# Mutational analysis of a minibinder against precorrin-2 dehydrogenase

Target, precorrin-2 dehydrogenase from Alkalihalophilus (possibly one domain): MNLPVMMDLEGREVTVVGGGRVACRQIKKLRLQKATIHLISPNITAEIEDLVRAGEVSFEKREVKPNESFSSDLLILATNDQELNEVLYHNREARQWVYNASNQVKSDIHFPHTLQKGDLTITVSTNGASPLYAKELSNQIENQLPVDIEDQLLFLKWARDQIKSASLNPVNKKGLLTQIVQPNWLNDKEREEKLLIKVKKSSMK

Starting binder, 70 residues: GDSPFDPPFQVVIAIRLPDLDGGNGYAYLPLEADDDDDPRSPVSVEDLGDLIWSKIKEAFVDDDDDDDDD

The two are predicted to dock like this:
């Protein structure tokens, strides 16, 4: 069983082995997280060449040996050769975290499907067993959430701050917190004004 | 364990909504069988988004009572 975590990759050293489409996808994600990326491959795509030229990825043009290990915080095994990837996984340094793109069972970490709605993050993980199922499940979750969920969450966050900062007894506070999550509040275009009036009236008691 | 149907693999849903009450705003919703003796049916995919939304809304209703003046 894997523990879902949020990982800060800024400044972390990442070695990527392989230069095809899988490597490119991972490099683009890692670059957005401001990781320090070193790529080792005999060949790379034109898109990766552009990143190297821009100074965003360091590149070592060569084939890796099966008995090789690498010094980095993360290791991304993204070659076409599944057997090579598995041998390199077994040769990894003890404290290194490895993603093996060709074999999810031979990986220390996984990149789950993530649904983002404003500040809300919903992550669906199958521990690598079925990325397609995770994606389809995430799409169905998104379809069942309110279309305007970002606006509703902004209201709820603001409203909760108003209720908690007011001088309300615990019963009135709990009552208002329970009310604001109901559809008749969330669908009311004047919900902010409605709350300010109710908070003022309740605090006068 | 020996049932090949339910579930075929672990599914974990992690929900994060930062800065709620200054906490990490993090919750898990595992979708795996906890016990072979559990008579409950698996959660339907059709209900999952509603369940998640309900759990998110519960976070706004929970009152970490800062008003206790003791």
């Amino acid at each position: 069983m894997n523990l879902p975590v949020m990982m800060d990759l800024e400044g972390r050293e990442v070695t990527v082995v392989g230069g095809g489409r899988v490597a490119c996808r991972q490099i683009k994600k890692l670059r957005l997280q401001k990781a320090t990326i070193h790529l080792i491959s005999p060949n790379i795509t034109a898109e990766i060449e552009d990143l190297v030229r821009a100074g965003e990825v360091s590149f070592e043009k060569r084939e890796v040996k099966p008995n090789e290990s690498f010094s980095s915080d993360l290791l991304i095994l993204a070659t076409n050769d599944q057997e090579l990837n598995e041998v390199l996984y077994h040769n990894r340094e003890a404290r290194q975290w490895v993603y093996n793109a060709s074999n999810q069972v031979k990986s220390d970490i996984h990149f789950p499907h993530t649904l983002q709605k404003g500040d809300l993050t919903i992550t669906v993980s199958t521990n690598g067993a079925s990325p397609l199922y995770a994606k389809e499940l995430s799409n169905q979750i998104e379809n069942q959430l309110p279309v305007d969920i970002e606006d509703q969450l902004l209201f709820l966050k603001w409203a909760r701050d108003q209720i908690k900062s007011a001088s309300l007894n615990p019963v009135n506070k709990k009552g208002l917190l329970t009310q604001i999550v109901q559809p008749n509040w969330l669908n009311d275009k004047e919900r902010e004004e409605k709350l300010l009036i109710k908070v003022k009236k309740s605090s006068m008691k | 364990g020996d049932s090949p149907f339910d579930p075929p693999f672990q599914v974990v849903i992690a929900i994060r909504l930062p800065d709620l009450d200054g906490g990490n705003g993090y919750a898990y919703l595992p979708l795996e069988a906890d016990d072979d003796d559990d008579p409950r049916s698996p959660v339907s995919v059709e209900d999952l988004g509603d369940l998640i939304w309900s759990k998110i809304k519960e976070a706004f209703v929970d009152d970490d009572d800062d008003d206790d003046d003791d």

The site had a strand region and a helical region. The binder's first strand paired with the target strand spanning Leu120 to Ser125, while its helix lay against target residues including Leu137, Ile141, Gln144 and Leu153. All structures and binding changes were computational predictions, not laboratory measurements. Each trial was built on and compared with the reference, the best design up to that point.

## 1. P18V+D47F+I56R

On this prediction, P18V+D47F+I56R would make binding much weaker. In the reference, binder Pro18 rested on target Asp119, binder Asp47 grazed target Gln144, and binder Ile56 lay against target Leu120. The variant could not be placed reliably. Putting a charged arginine against that leucine was a plausible cause, although the mutations were not separated.

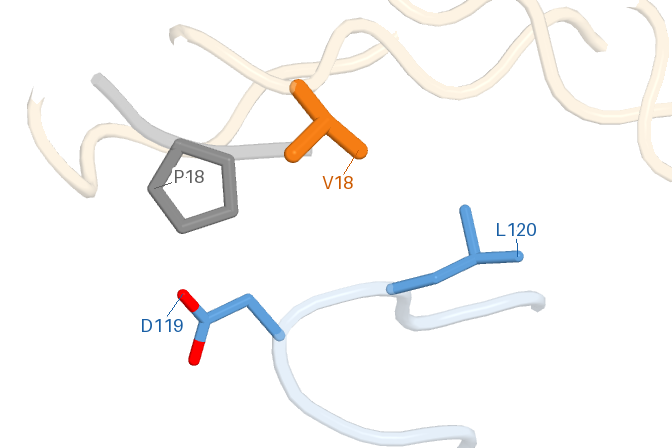
P18V laid onto the reference pose, with the old side chain in gray, the new one in orange, and target Asp119 and Leu120 in blue. Throughout, dashed lines are the polar contacts of just the one model drawn; the text counts only contacts that most of the models share.

## 2. L20A+Y28E+I52M

According to the prediction, L20A+Y28E+I52M bound worse than the reference. Alanine at binder loop position 20 lost contact with target Arg160, and glutamate at strand position 28 only skimmed target Pro4, where tyrosine had packed. Binder Met52 still met target Ile141, so the loss of nonpolar surface at the other positions seemed the likelier explanation.

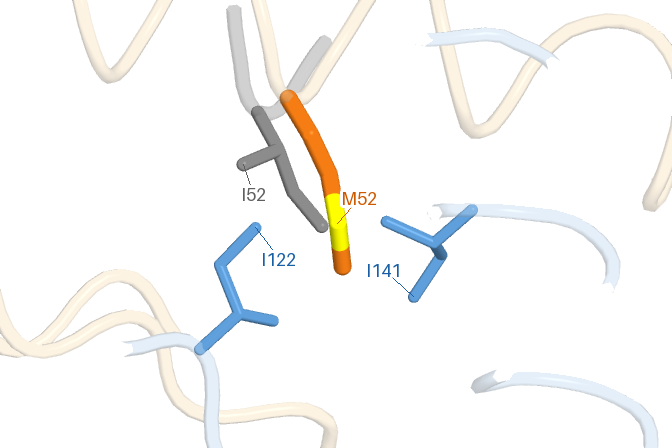
I52M with target Ile122 and Ile141.

## 3. D50V+F60S+D66E

For D50V+F60S+D66E, the predicted result was weaker binding. Phe60, late in the binder helix, had rested against target Leu153, Leu156 and Lys157, whereas the small, polar serine kept only the backbone hydrogen bond to target Arg160. Binder positions 50 and 66 had little or no contact to lose. The missing ring was the main suspect, though the salt bridges of binder Asp21 also disappeared.

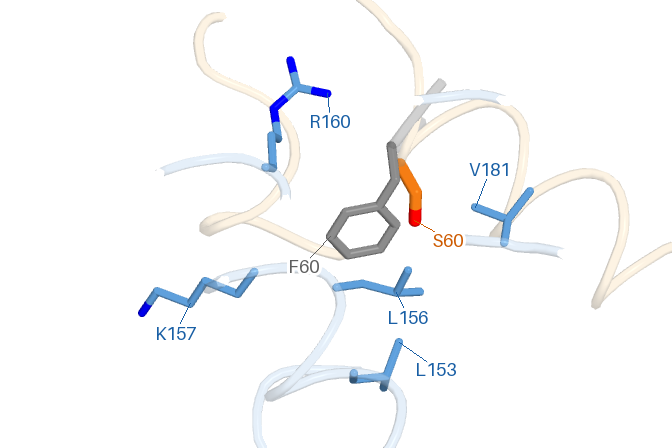
F60S with target Leu153, Leu156, Lys157, Arg160 and Val181.

## 4. D21Q

As modelled, D21Q left binding about the same. Asp21, in a binder loop, had formed salt bridges with target Arg160 and Lys164, and the neutral glutamine made no lasting contact. Those ion pairs apparently contributed little, as is common where water competes for charged groups.

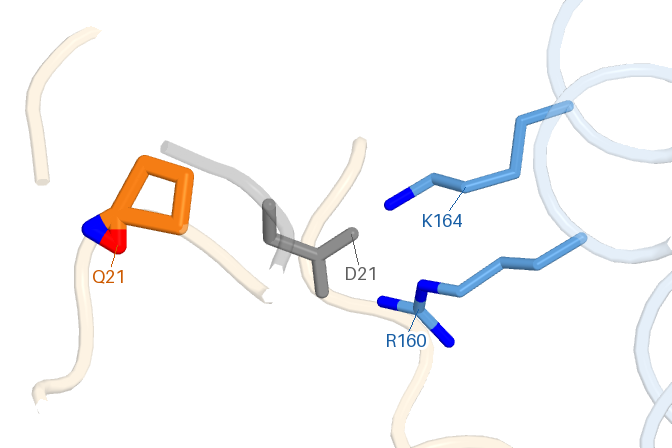
D21Q with target Arg160 and Lys164.

## 5. I15D

The I15D variant was predicted to bind far worse than the reference. Ile15, in the binder's first strand, had only brushed target Leu120 and Thr121, yet aspartate left no dependable binding arrangement. Such light contact did not explain the loss. Aspartate, charged and poorly suited to strands, may have disrupted the binder's fold or its pairing with the target.

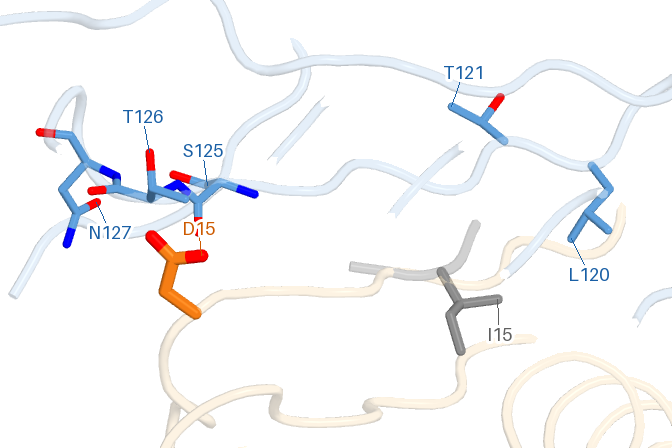
I15D laid onto the reference pose, with target residues including Leu120 and Thr121.

## 6. R16S

For R16S, the computed outcome was essentially no change. Like arginine, serine at this binder strand position touched target Met6 and paired with the backbone of target Thr121. Backbone hydrogen bonds need no particular side chain, which probably explained the tolerance.

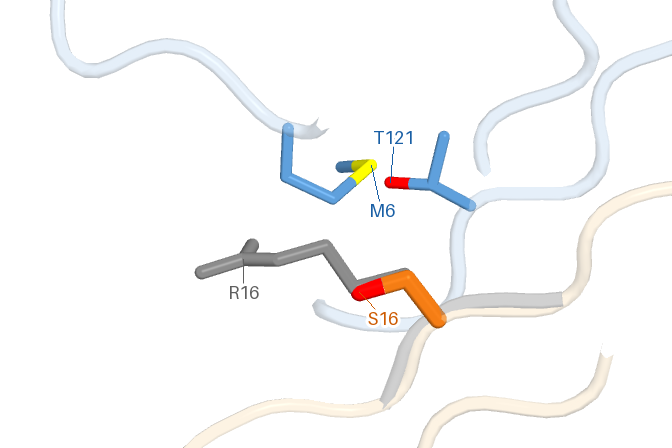
R16S with target Met6 and Thr121.

## 7. I52N

On this prediction, I52N would weaken binding greatly. Ile52 of the binder helix had sat against target Ile141, and with asparagine the binder's placement became uncertain. An amide among hydrocarbon side chains lacks hydrogen-bond partners, suggesting that this position needed to stay hydrophobic.

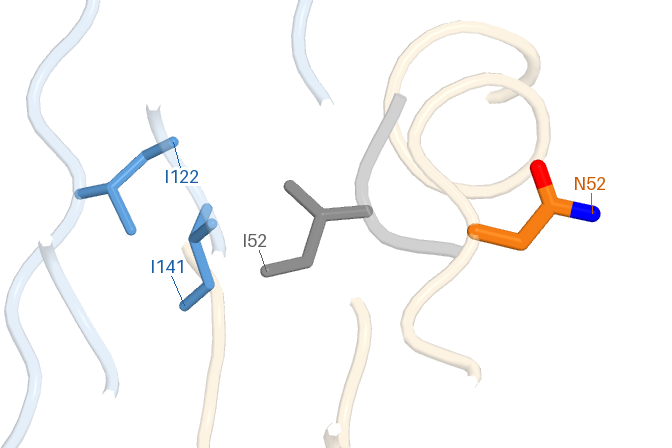
I52N with target Ile122 and Ile141.

## 8. V11L+Y26M+V45L

The V11L+Y26M+V45L variant was expected to bind much like the reference. On the binder strands, position 11 traded target Tyr133 for Leu137, and position 26 shifted a faint contact from target Pro4 to Met6. Helix position 45 retained target Leu137 but released Gln140 and Gln144. The hydrophobic replacements seemed to redistribute contact without net benefit.

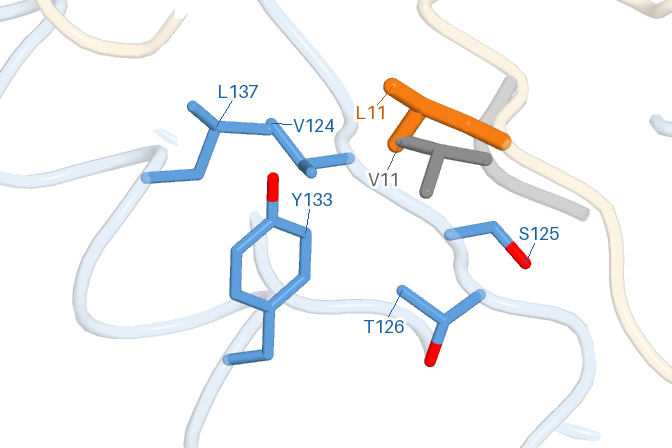
V11L with target Val124, Ser125, Thr126, Tyr133 and Leu137.

## 9. V12R

For V12R, the prediction was little or no change. Binder Arg12 preserved the backbone pairing with target Ser125 and also reached target Met1, while the binder helix lost hydrogen bonds to target Gln144. As at position 16, strand pairing survived a very different side chain.

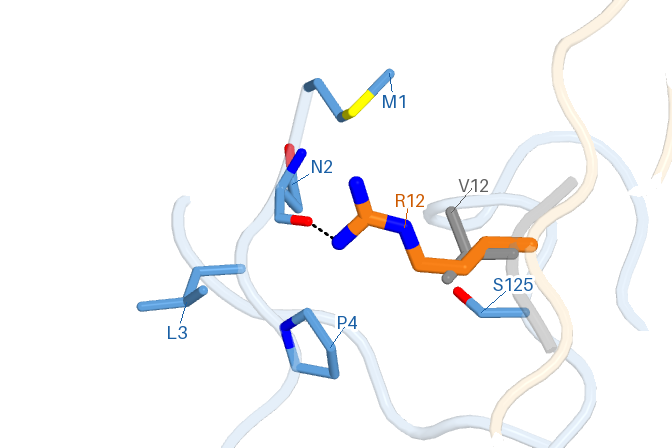
V12R with target Met1, Asn2, Leu3, Pro4 and Ser125.

## 10. V45H+L48M+I52L

As computed, V45H+L48M+I52L made no appreciable difference to binding. All three binder helix positions kept their packing partners among target Leu137, Gln140 and Ile141. Binder His45 formed hydrogen bonds with target Gln140 in place of valine's backbone bond to Gln144. This face of the helix appeared to accept new shapes when positions 48 and 52 remained nonpolar.

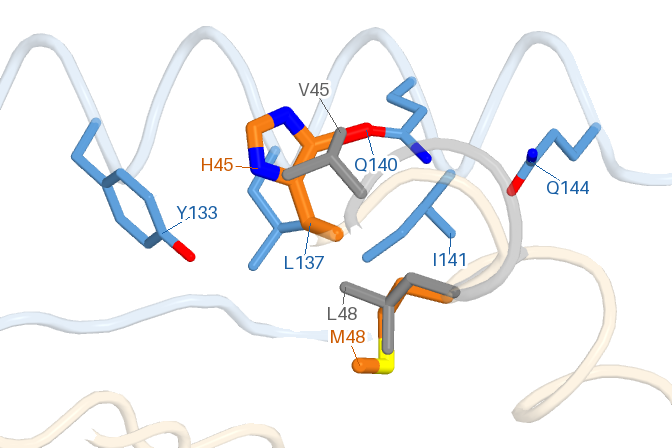
V45H+L48M with target Tyr133, Leu137, Gln140, Ile141 and Gln144.

## 11. F9W+I52L+F60I

According to the prediction, F9W+I52L+F60I bound less well than the reference. The bulkier tryptophan at binder strand position 9 kept target Thr126, Ala129 and Tyr133 but lost Ser130. Isoleucine at binder position 60 kept target Leu156 and gained Val181, but gave up Leu153 and Lys157. Because I52L had been tolerated in trial 10, one or both phenylalanine replacements were probably responsible.

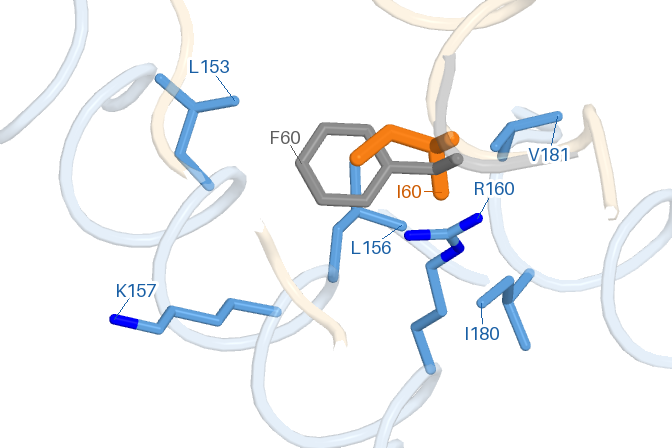
F60I with target residues including Leu153, Leu156, Lys157 and Val181.

## 12. R16Y+D19G+G49M

For R16Y+D19G+G49M, the predicted result was better binding, and this variant became the reference. Gly49 of the binder helix had offered only a backbone hydrogen bond to target Gln144, whereas methionine settled against target Ile141, Gln144 and Leu145. Binder Tyr16 maintained the contacts with target Met6 and Thr121, and glycine at loop position 19 dropped a marginal contact with target Lys157. Filling space at position 49 with a flexible nonpolar chain was a reasonable explanation, but no variant isolated it. The gain came despite loss of the binder's Asp21 salt bridges, consistent with trial 4.

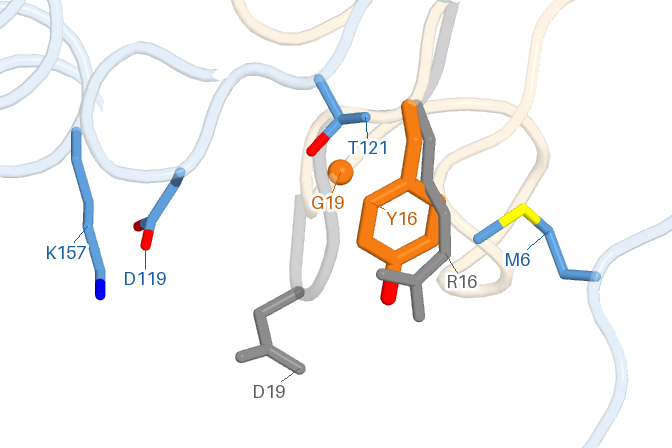
R16Y+D19G with target Met6, Asp119, Thr121 and Lys157.

## 13. Y26F

On this prediction, Y26F would leave binding about the same. Either ring at this position in the binder's second strand lay against target Pro4, so the tyrosine hydroxyl appeared dispensable.

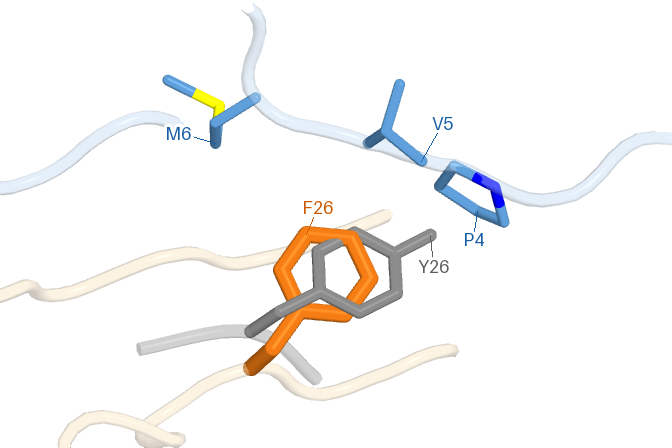
Y26F with target Pro4, Val5 and Met6.

## 14. P30E

The P30E variant was predicted to bind better than the reference and replaced it. Pro30, in the binder's second strand, had made no consistent target contact, whereas glutamate reached target Met1, which binder Gln10 released. Elsewhere, binder Phe5 gained target Leu132 and Tyr133, and binder Ile15 gained target Ile122. Proline lacks a backbone amide hydrogen and distorts strands, so its removal may have helped the sheet settle against the target.

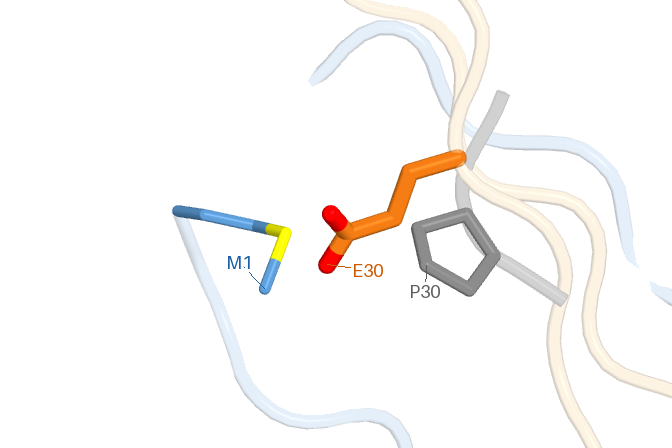
P30E with target Met1.

## 15. D38T+P39V+W53Q

For D38T+P39V+W53Q, the computed outcome was poorer binding. In the reference, Pro39 of a binder loop nestled against target Tyr133, Glu136 and Leu137, with a backbone hydrogen bond to Gln140. Valine kept none of this. Glutamine at binder helix position 53 lost tryptophan's contact with target Ile149, while binder position 38 had no stable contact in either form. Either loss of nonpolar packing could have mattered.

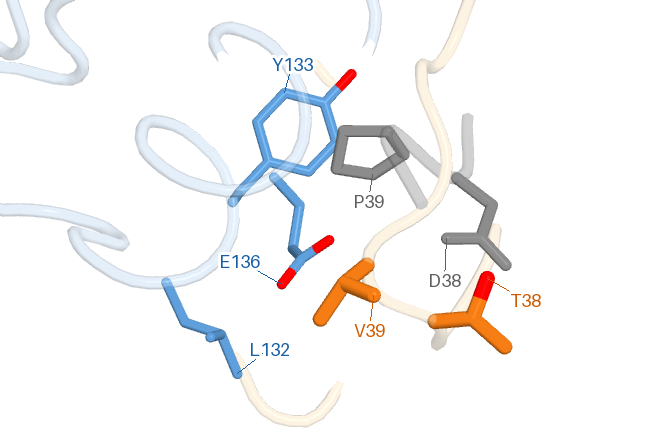
D38T+P39V with target Leu132, Tyr133 and Glu136, the reference binder laid onto the new pose.

## 16. I13V+A14G+V45M

As modelled, I13V+A14G+V45M made binding weaker. Glycine at binder position 14 still paired with target Thr123 but lacked the methyl group that had met target Pro4. Binder position 13 remained in light contact, and position 45 exchanged target Gln144 for Ile141 while keeping Gln140. Trimming adjacent side chains, one to flexible glycine, may have loosened the first strand, though the individual effects were unresolved.

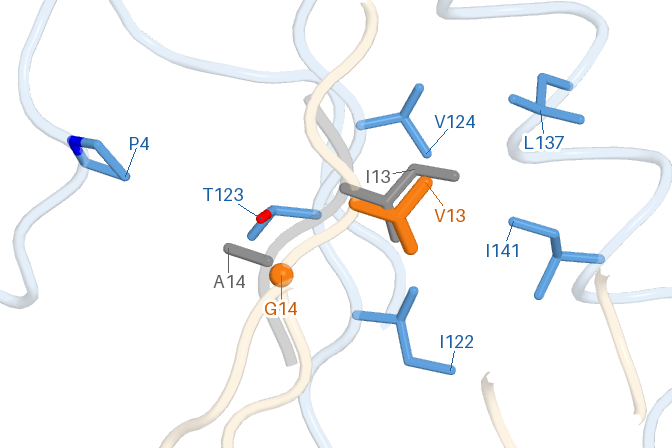
I13V+A14G with target Pro4, Ile122, Thr123, Val124, Leu137 and Ile141.

## 17. P39V

According to the prediction, P39V alone bound worse than the reference. Valine merely grazed target Tyr133, and the losses spread: binder Phe5 left target Leu132 and Tyr133, and binder Arg40 left target Glu136. Proline's rigid ring probably held the loop against this target helix. This mutation could therefore account for trial 15, leaving the effect of W53Q unknown.

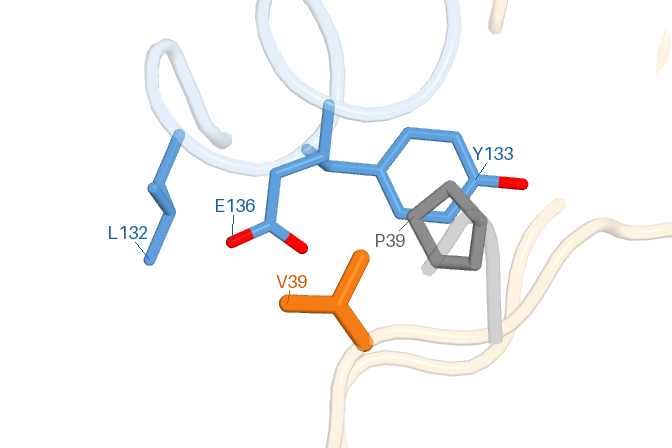
P39V with target Leu132, Tyr133 and Glu136, the reference binder laid onto the new pose.

## 18. F9L

For F9L, the expected result was weaker binding. Leucine on the binder's first strand retained target Thr126, Ser130 and Tyr133 but lost Ala129. Binder Phe5 and Pro39 also lost their packing against target Tyr133, suggesting that the flat Phe9 ring helped organize the cluster around it.

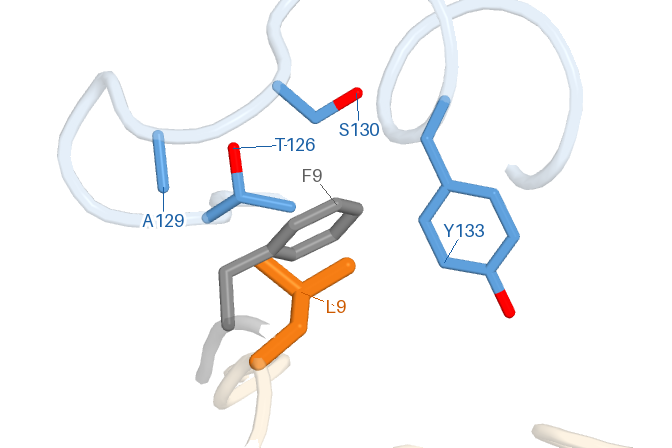
F9L with target Thr126, Ala129, Ser130 and Tyr133.

## Final design and target preferences

The best design arose in trial 14 and carried R16Y+D19G+P30E+G49M. It was predicted to bind far better than the starting binder, with a confidently modelled interface.

Final binder: GDSPFDPPFQVVIAIYLPGLDGGNGYAYLELEADDDDDPRSPVSVEDLMDLIWSKIKEAFVDDDDDDDDD

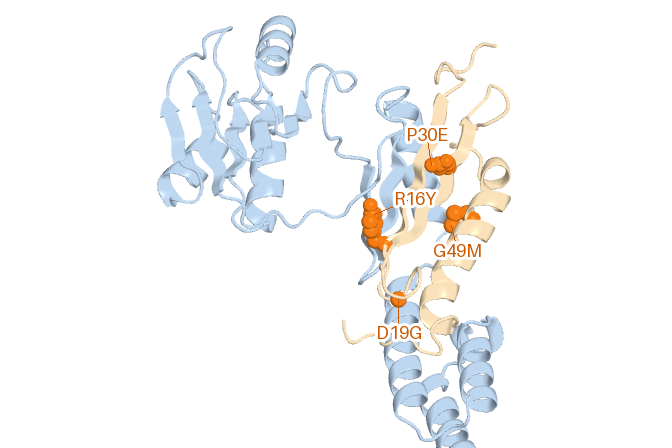
The final complex, with the target in pale blue, the binder in pale orange and the side chains that differ from the start as orange spheres.

The predictions favored a binder strand paired through positions 12, 14 and 16 with target Ser125, Thr123 and Thr121. Binder positions 12 and 16 accepted varied side chains, whereas position 15 strongly preferred isoleucine to aspartate, and position 30 in the second strand preferred glutamate to proline. Around target Tyr133, the favored binder residues were an aromatic Phe9 and a rigid Pro39.

Along the binder helix, the predictions favored a hydrophobic side chain at position 52 against target Ile141. Combined mutations also pointed, less firmly, to methionine at binder position 49 and to phenylalanine at position 60, the latter against target Leu153 and Leu156. The salt bridges of binder Asp21 appeared optional. The changes to avoid were those that put polar or charged groups at hydrophobic positions such as binder Ile15 and Ile52, or replaced the rings of binder Phe9, Pro39 and probably Phe60.